The starting design is a nanobody that sits across a patch of strands and loops on a bacterial quercetin dioxygenase-like cupin family protein, touching it with all three CDR loops and a little of its framework.

Target: MIQSNLFQAEATTEWESVGKGVQRQVFGYDDTLMLVKVKFEKGGCGELHSHTHSQVSYVESGVFEMTIGETKKIISKGDGYYAPPSTIHGCVCLEAGMLVDAFSPARWEFIKHEPDTL

Starting nanobody: QVKLEESGGGLVQAGGSLRLSCAASGSVSSIFLMGWFRQAPGKEREFVADIITDDGTTYYADSVKGRFTIYRDNYKNTVYLQMNSLKPEDTAVYYCNAWLLGTGKYYWGQGTQVTVSS

A model of the two together, with the target as the first chain:
């Protein structure tokens, strides 16, 4: 059974660069769910992609233009979104900030020992 | 919708300089950022530099920092890439791009060839 520690501290958790102005930090997880933090500089982009995992997300800080399917919306601190399974989604960061993403089931490709199987 | 027209590519000896230009026309008020990517034969397209239209903030790939400078003219519809201290590994097709708010995607120019001979 693969799972995270019970507690995660931002200061001691690794940030991974995943694009220009975009870094990711994996927080709590087991095989049923995963929480990730994604830090954006202004102009950082989450390119359009899809995955079978259900995703809900929360804007901890900053301002983003989100694309989900054909819908586009500007969201900011305190807002959230739902990306249904296999739905194309992406964003651009308009003001530097952080997204907190939750996935079900876990995104094993974010764990160093689990390659992307989709 | 925008059109991006690149110019300034060519053949130059190592250590030399070139200046690329990219002029945008069409829905230019929606442009959030403009910049440059490049693609060498057999390699994936890679980020070079971009500039945010509202505040002029610039970003550079590590491989070009200190050698390349991106800037805009007073009309904010044309960006330039000043390329100094060119190396053979800078040889690539250079693509201008722009991200337009409300579209969720990059728009691309046709590319301009830069060839650096040793």
């Amino acid at each position: 059974m693969i799972q995270s520690n019970l507690f995660q501290a931002e200061a001691t958790t690794e940030w991974e660069s995943v694009g220009k102005g975009v870094q990711r930090q994996v927080f709590g997880y087991d095989d049923t769910l995963m929480l990730v933090k994604v830090k954006f500089e202004k102009g950082g982009c989450g390119e359009l992609h899809s995955h079978t995992h259900s995703q809900v997300s929360y804007v901890e800080s900053g301002v983003f233009e989100m694309t989900i399917g054909e819908t586009k919306k500007i969201i900011s601190k305190g807002d959230g979104y739902y990306a249904p399974p296999s739905t194309i989604h992406g964003c651009v960061c308009l003001e530097a900030g952080m997204l907190v993403d939750a996935f079900s089931p876990a995104r094993w490709e974010f764990i160093k020992h689990e390659p992307d199987t989709l | 919708q925008v059109k991006l027209e690149e110019s300034g590519g060519g053949l130059v000896q190592a250590g030399g300089s070139l200046r690329l230009s990219c002029a945008a026309s069409g829905s230019v008020s929606s442009i959030f950022l403009m910049g440059w990517f490049r693609q060498a034969p057999g390699k994936e397209r890679e980020f070079v530099a971009d500039i945010i239209t509202d505040d002029g903030t610039t970003y550079y790939a590590d491989s070009v920092k200190g050698r390349f400078t991106i800037y805009r003219d007073n009309y904010k519809n044309t960006v330039y890439l000043q390329m100094n201290s060119l190396k053979p590994e800078d040889t690539a097709v250079y693509y201008c791009n722009a991200w337009l708010l409300g579209t969720g995607k990059y728009y691309w120019g046709q590319g301009t060839q830069v060839t650096v001979s040793s």

Residues are numbered sequentially along each chain, not by an antibody scheme. In CDR1, Phe32 rests on the target's Lys42, Gly43, Val92 and Leu94. In CDR2, Asp50 forms a salt bridge with target Lys20, while Asp54 and Asp55 pair with target Lys42. From CDR3, Trp99 and Tyr106 meet target Cys45. All structures and effects here are computed, not measured, with each effect coming from a comparison of predicted interfaces.

The first design has valine in place of Ile52 and aspartate in place of Tyr59, and predicted binding is greatly reduced. Ile52 lies against target Lys42, and Tyr59 against target Lys20 and Glu41. Both replacements are shorter and may give up that packing, though the variant has no reliable pose to confirm it.

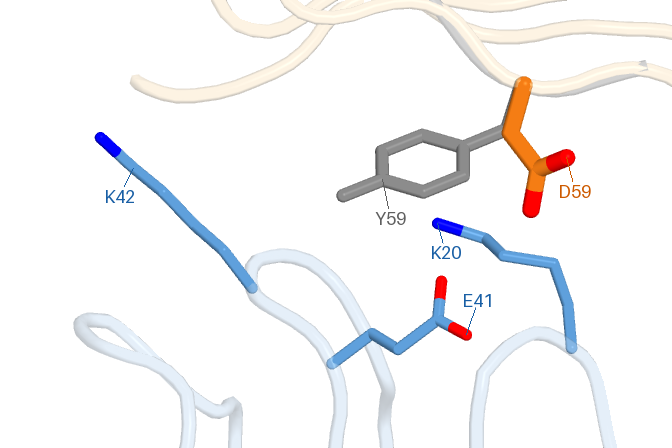
Aspartate in place of Tyr59, overlaid on the earlier pose, with the old side chain gray, the new one orange and target Lys20, Glu41 and Lys42 blue. Dashes in these pictures mark polar contacts in a single prediction; only those that persist from model to model count as bonds in the text.

With tyrosine in place of Phe32 and glycine in place of Asp55, computed binding goes down sharply. The nanobody can no longer be placed with confidence. Glycine removes a salt bridge to target Lys42, and tyrosine brings a hydroxyl toward the greasy target Val92 and Leu94, so either could be responsible.

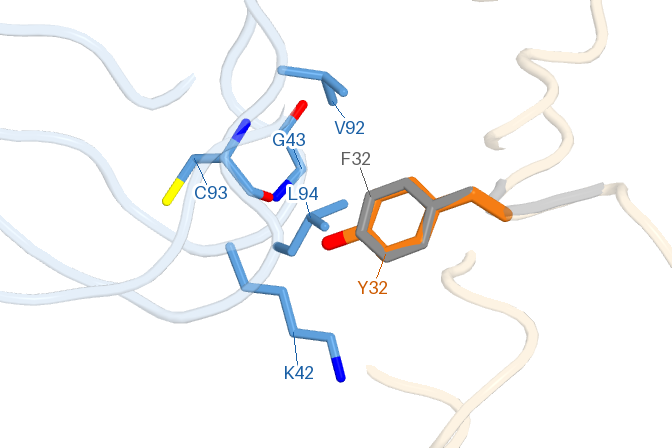
Tyrosine in place of Phe32, overlaid on the earlier pose near target Gly43, Val92 and Leu94.

Isoleucine in place of Trp99 and valine in place of Tyr106 give a large predicted loss. Both original rings lean on target Cys45, and the tryptophan also reaches target Val92. The new pose is uncertain, but small branched side chains probably cover this surface less well than flat rings.

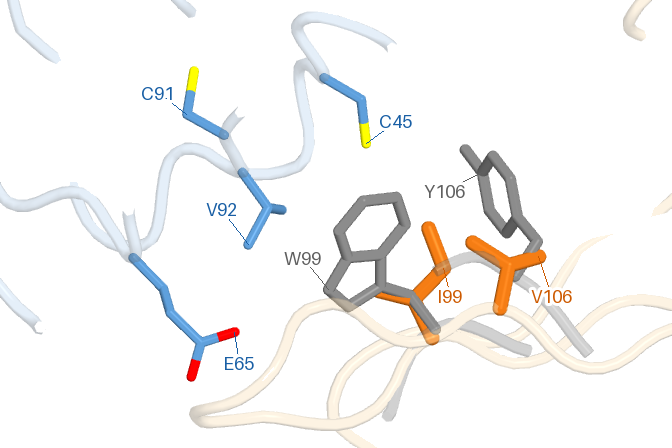
Isoleucine and valine in place of Trp99 and Tyr106, overlaid on the earlier pose near target Cys45 and Val92.

Next come glutamate in place of Tyr59 and histidine in place of Leu101. Predicted affinity falls steeply, leaving no dependable pose. The edits trade the ring beside target Lys20 and Glu41 for a charge, and the leucine against target Glu65 for a polar ring. This design alone cannot separate their effects.

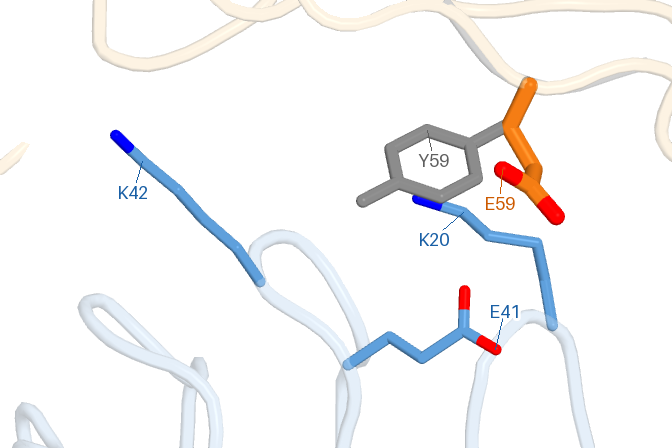
Glutamate in place of Tyr59, overlaid on the earlier pose near target Lys20, Glu41 and Lys42.

Threonine in place of Phe32, with tyrosine in place of Leu33, is predicted to be strongly deleterious. Both original residues touch target Gly43, where the lack of a side chain allows a close approach. Threonine may leave a gap and tyrosine may crowd its surroundings, but the pose is too uncertain to tell.

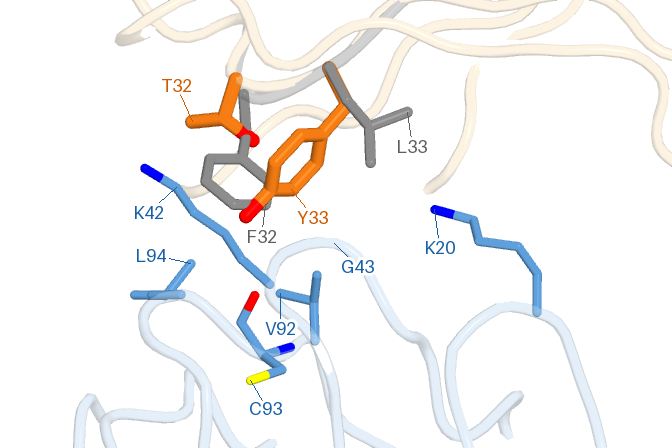
Threonine and tyrosine in place of Phe32 and Leu33, overlaid on the earlier pose near target Gly43, Val92 and Leu94.

Another design has glutamate in place of Tyr59 and phenylalanine in place of Trp99, and predicted binding is improved. Glu59 exchanges the tyrosine's packing for a salt bridge with target Lys20. Phe99 keeps hold of target Cys45 and Val92 and adds target Glu47.

Other contacts adjust too. Phe32 trades target Lys42 for Cys45, Phe37 reaches target Lys20, and Ile52 gains target Gly43, while Asp54 loses its salt bridge and Gly102 its hydrogen bond to target Glu65. The smaller ring may let the nanobody settle more snugly, though neither edit is isolated. Since Glu59 also appears in an earlier loss, its accompanying edit evidently matters. Both edits carry forward into the best design so far.

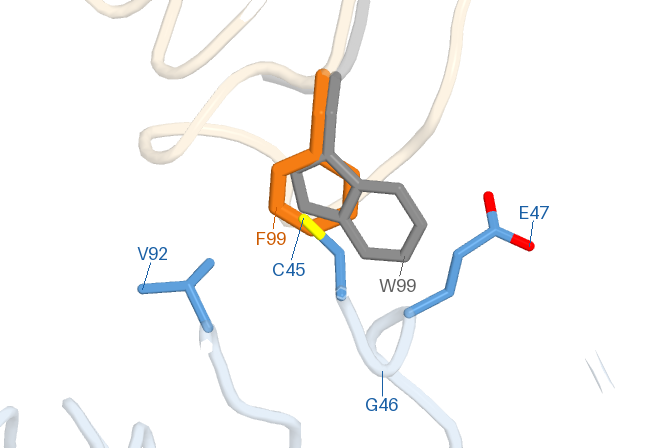
Phenylalanine in place of Trp99 near target Cys45, Glu47 and Val92, with the old binder overlaid on the new pose.

With alanine in place of Gly104 and phenylalanine in place of Tyr106, predicted affinity falls a long way. In the best design so far, Gly104 makes a backbone-to-backbone hydrogen bond with target Leu48, and Tyr106 lies on target Cys45 and Glu47. Glycine allows backbone shapes that alanine resists, so the loop may be strained, although no trustworthy pose emerges.

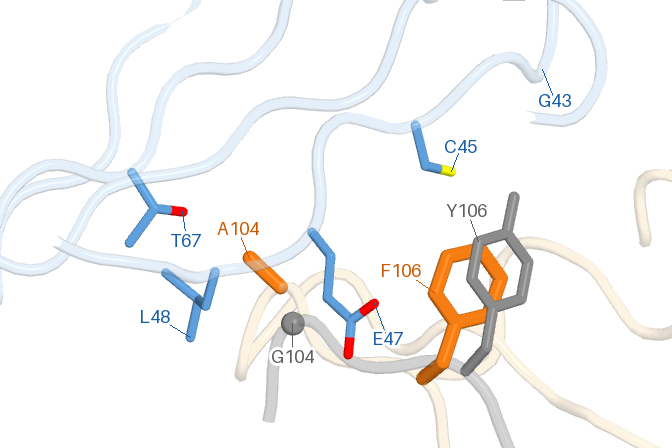
Alanine and phenylalanine in place of Gly104 and Tyr106, near target Cys45, Glu47 and Leu48.

Pairing tyrosine in place of Phe32 with alanine in place of Gly104 brings a large predicted loss. Phe32 now sits among target Gly43, Cys45, Val92 and Leu94, a nonpolar setting that may offer a hydroxyl no partner. The pose is unresolved, and both edits have appeared in other losses, so both remain suspect.

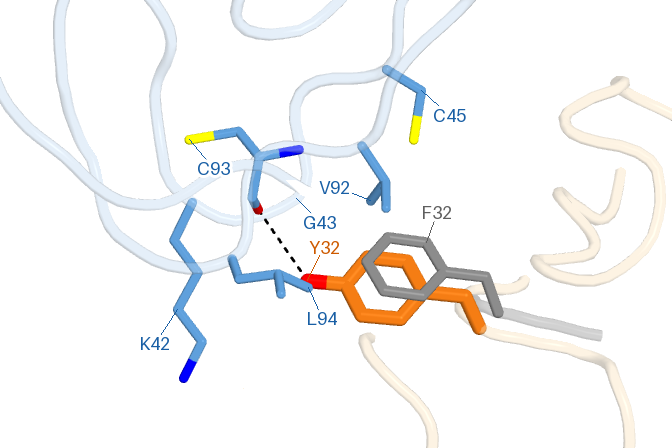
Tyrosine in place of Phe32, near target Gly43, Cys45, Val92 and Leu94.

Leucine in place of Ile52 and arginine in place of Thr103 leave predicted binding essentially unchanged. Leucine, similar in size and greasiness, keeps the packing against target Lys42 and Gly43, although nearby Thr57 loses its own against that lysine. Arginine, like threonine, only grazes target Leu48. The best design so far stays as it is.

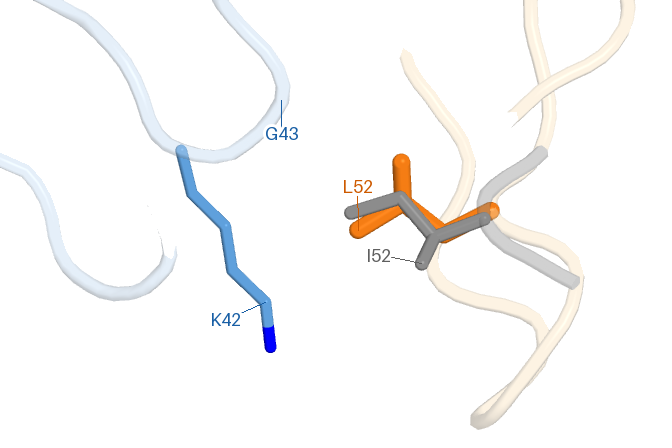
Leucine in place of Ile52, near target Lys42 and Gly43.

With serine in place of Glu59 and isoleucine in place of Tyr106, computed binding goes far down. Serine cannot form the salt bridge to target Lys20, and isoleucine lacks the flat face that covers target Cys45 and Glu47. Either change could explain why the nanobody finds no convincing position.

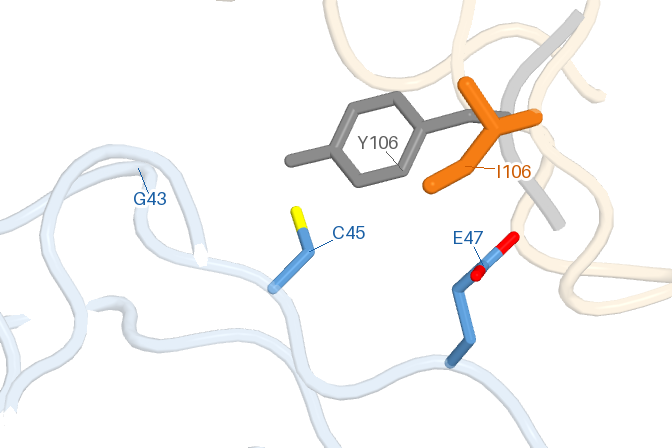
Isoleucine in place of Tyr106, overlaid on the earlier pose near target Cys45 and Glu47.

Serine in place of Phe32 and glutamate in place of Asp55 greatly reduce predicted binding. Serine takes the ring away from the patch around target Val92. Glutamate keeps the charge that pairs with target Lys42, but its extra length may spoil the geometry. Without a reliable pose, both explanations stay open.

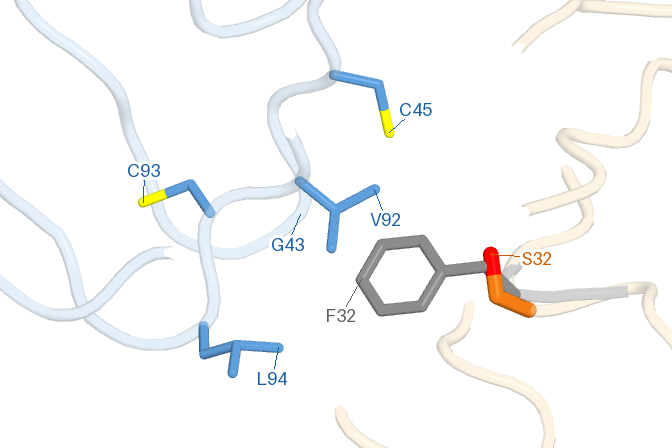
Serine in place of Phe32, overlaid on the earlier pose near target Cys45, Val92 and Leu94.

Tyrosine in place of Gly104, with asparagine in place of Lys105, is predicted to be highly deleterious. Tyr104 keeps the backbone bond to target Leu48, adds packing that includes target Thr67, Cys91 and Val92, and hydrogen bonds to target Glu65. Asn105, however, gives up the lysine's packing against target Glu47 and Leu48 and its hydrogen bond to the latter's backbone. That loss, or the cost of replacing glycine, may outweigh all the new contacts.

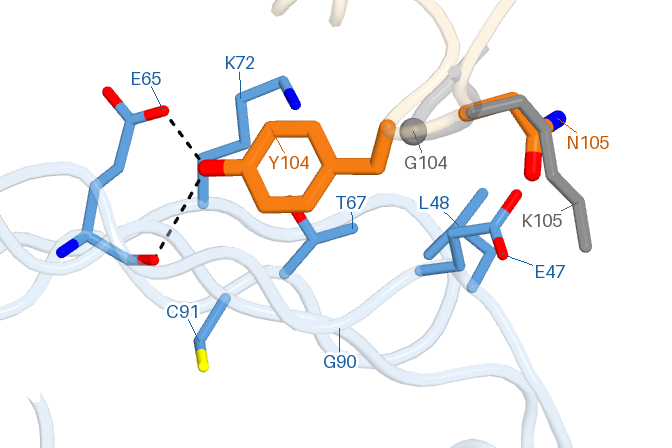
Tyrosine and asparagine in place of Gly104 and Lys105, near target Glu47, Leu48, Glu65 and Thr67.

Next are asparagine in place of Phe32 and phenylalanine in place of Thr57, and predicted affinity falls sharply. A polar amide probably suits the patch around target Val92 poorly, while phenylalanine cannot reproduce the threonine's hydrogen bond to target Lys42. Where this variant would sit is unclear.

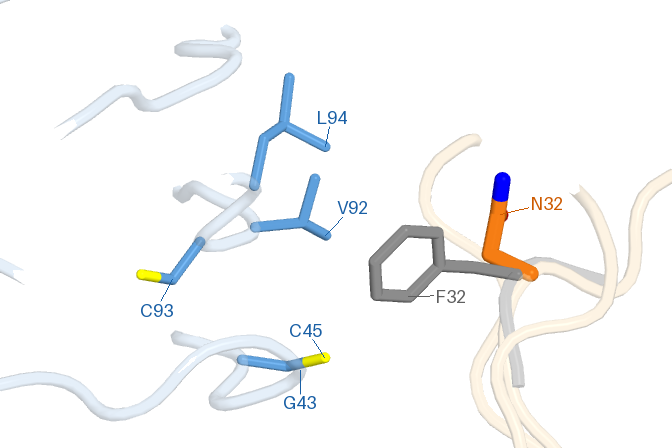
Asparagine in place of Phe32, overlaid on the earlier pose near target Cys45, Val92 and Leu94.

With arginine in place of Thr103 and phenylalanine in place of Tyr106, computed binding goes up. Position 103 still only brushes target Leu48. Phe106 covers target Cys45 and Glu47 as tyrosine does, and the hydrogen bond to that glutamate survives because it uses the binder's backbone. These unchanged contacts do not explain the gain. Still, phenylalanine is tolerated here, which points toward Ala104 in their earlier shared loss. Both edits join the best design so far.

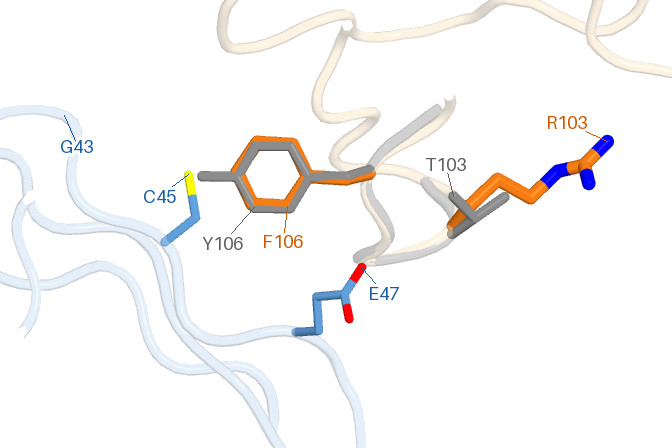
Arginine and phenylalanine in place of Thr103 and Tyr106, with target Gly43, Cys45 and Glu47.

Serine in place of Ile52 and tyrosine in place of Gly104 produce a large predicted loss, with no dependable pose. Serine offers little to lay against target Lys42 and Gly43, and tyrosine may distort the backbone beside target Leu48. Each design replacing Gly104 has fared badly, though always alongside another edit.

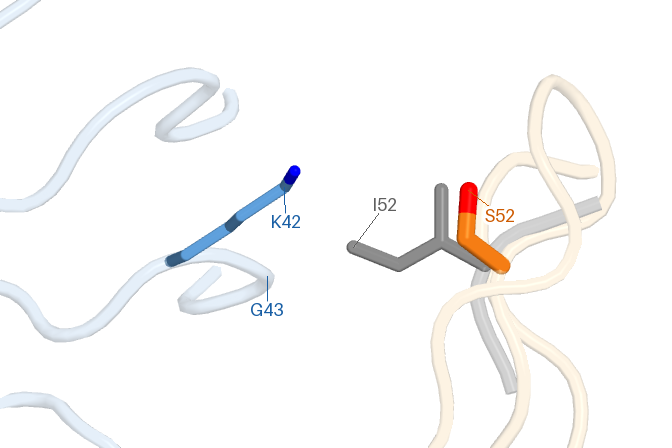
Serine in place of Ile52, overlaid on the earlier pose near target Lys42 and Gly43.

With tryptophan in place of Phe99 and arginine in place of Lys105, predicted binding is much reduced. The pose shifts: tryptophan leaves target Cys45 and Glu47 for target Cys91 and Glu65, and arginine loses the lysine's hydrogen bond to target Leu48. The contacts that Phe32, Phe37 and Ile52 gained earlier disappear, and the Asp54 salt bridge returns. This reversal suggests that ring size at position 99 influences how the whole nanobody sits, though arginine may share the blame.

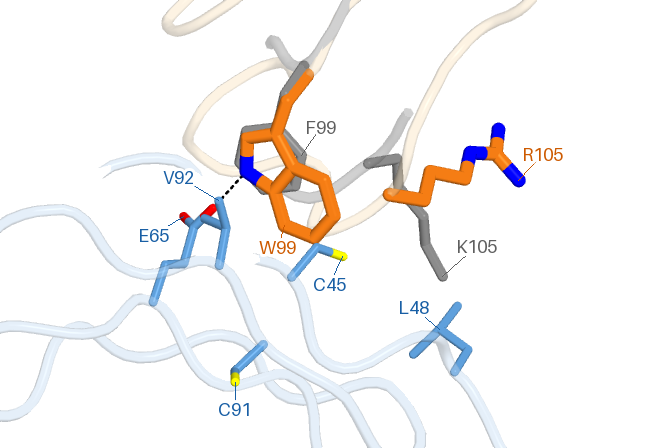
Tryptophan and arginine in place of Phe99 and Lys105 near target Leu48, Glu65, Cys91 and Val92, with the old binder overlaid on the new pose.

The best design overall carries Glu59, Phe99, Arg103 and Phe106, a large predicted gain over the start.

Final nanobody: QVKLEESGGGLVQAGGSLRLSCAASGSVSSIFLMGWFRQAPGKEREFVADIITDDGTTEYADSVKGRFTIYRDNYKNTVYLQMNSLKPEDTAVYYCNAFLLGRGKFYWGQGTQVTVSS

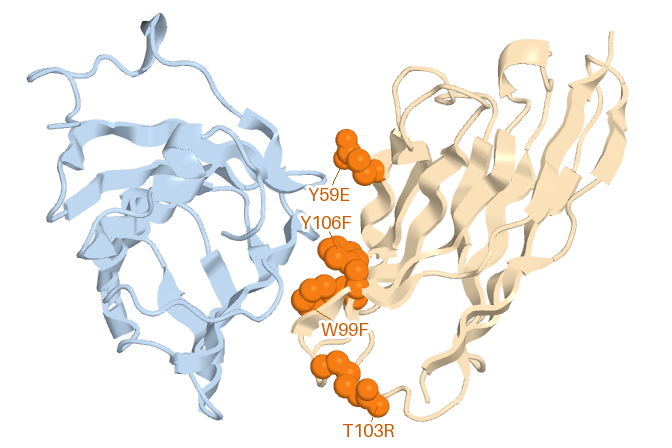
The final complex, with the target pale blue, the binder pale orange and side chains that differ from the start as orange spheres.

Against this target, the predictions favor plain aromatic rings around its Cys45 and Val92, supplied by the binder's Phe32, Phe99 and Phe106. They favor acidic and polar partners for its lysines: Asp50 for target Lys20, which framework Phe37 and Phe47 also touch, and Asp55 and Thr57 for target Lys42, backed by isoleucine or leucine at binder position 52. The binder's Glu59 is less certain, since the final model shows it near the like-charged target Glu41 without its earlier salt bridge. Along target Glu47 and Leu48, the favored arrangement keeps the binder's Gly104 and Lys105 and their hydrogen bonds, with room for arginine at 103.

Because the edits come in pairs, single-position advice is an inference. The predictions argue against polar side chains at binder position 32, small branched ones at 106, a return to tryptophan at 99, and replacing Gly104 or Lys105, even when the replacement adds contacts.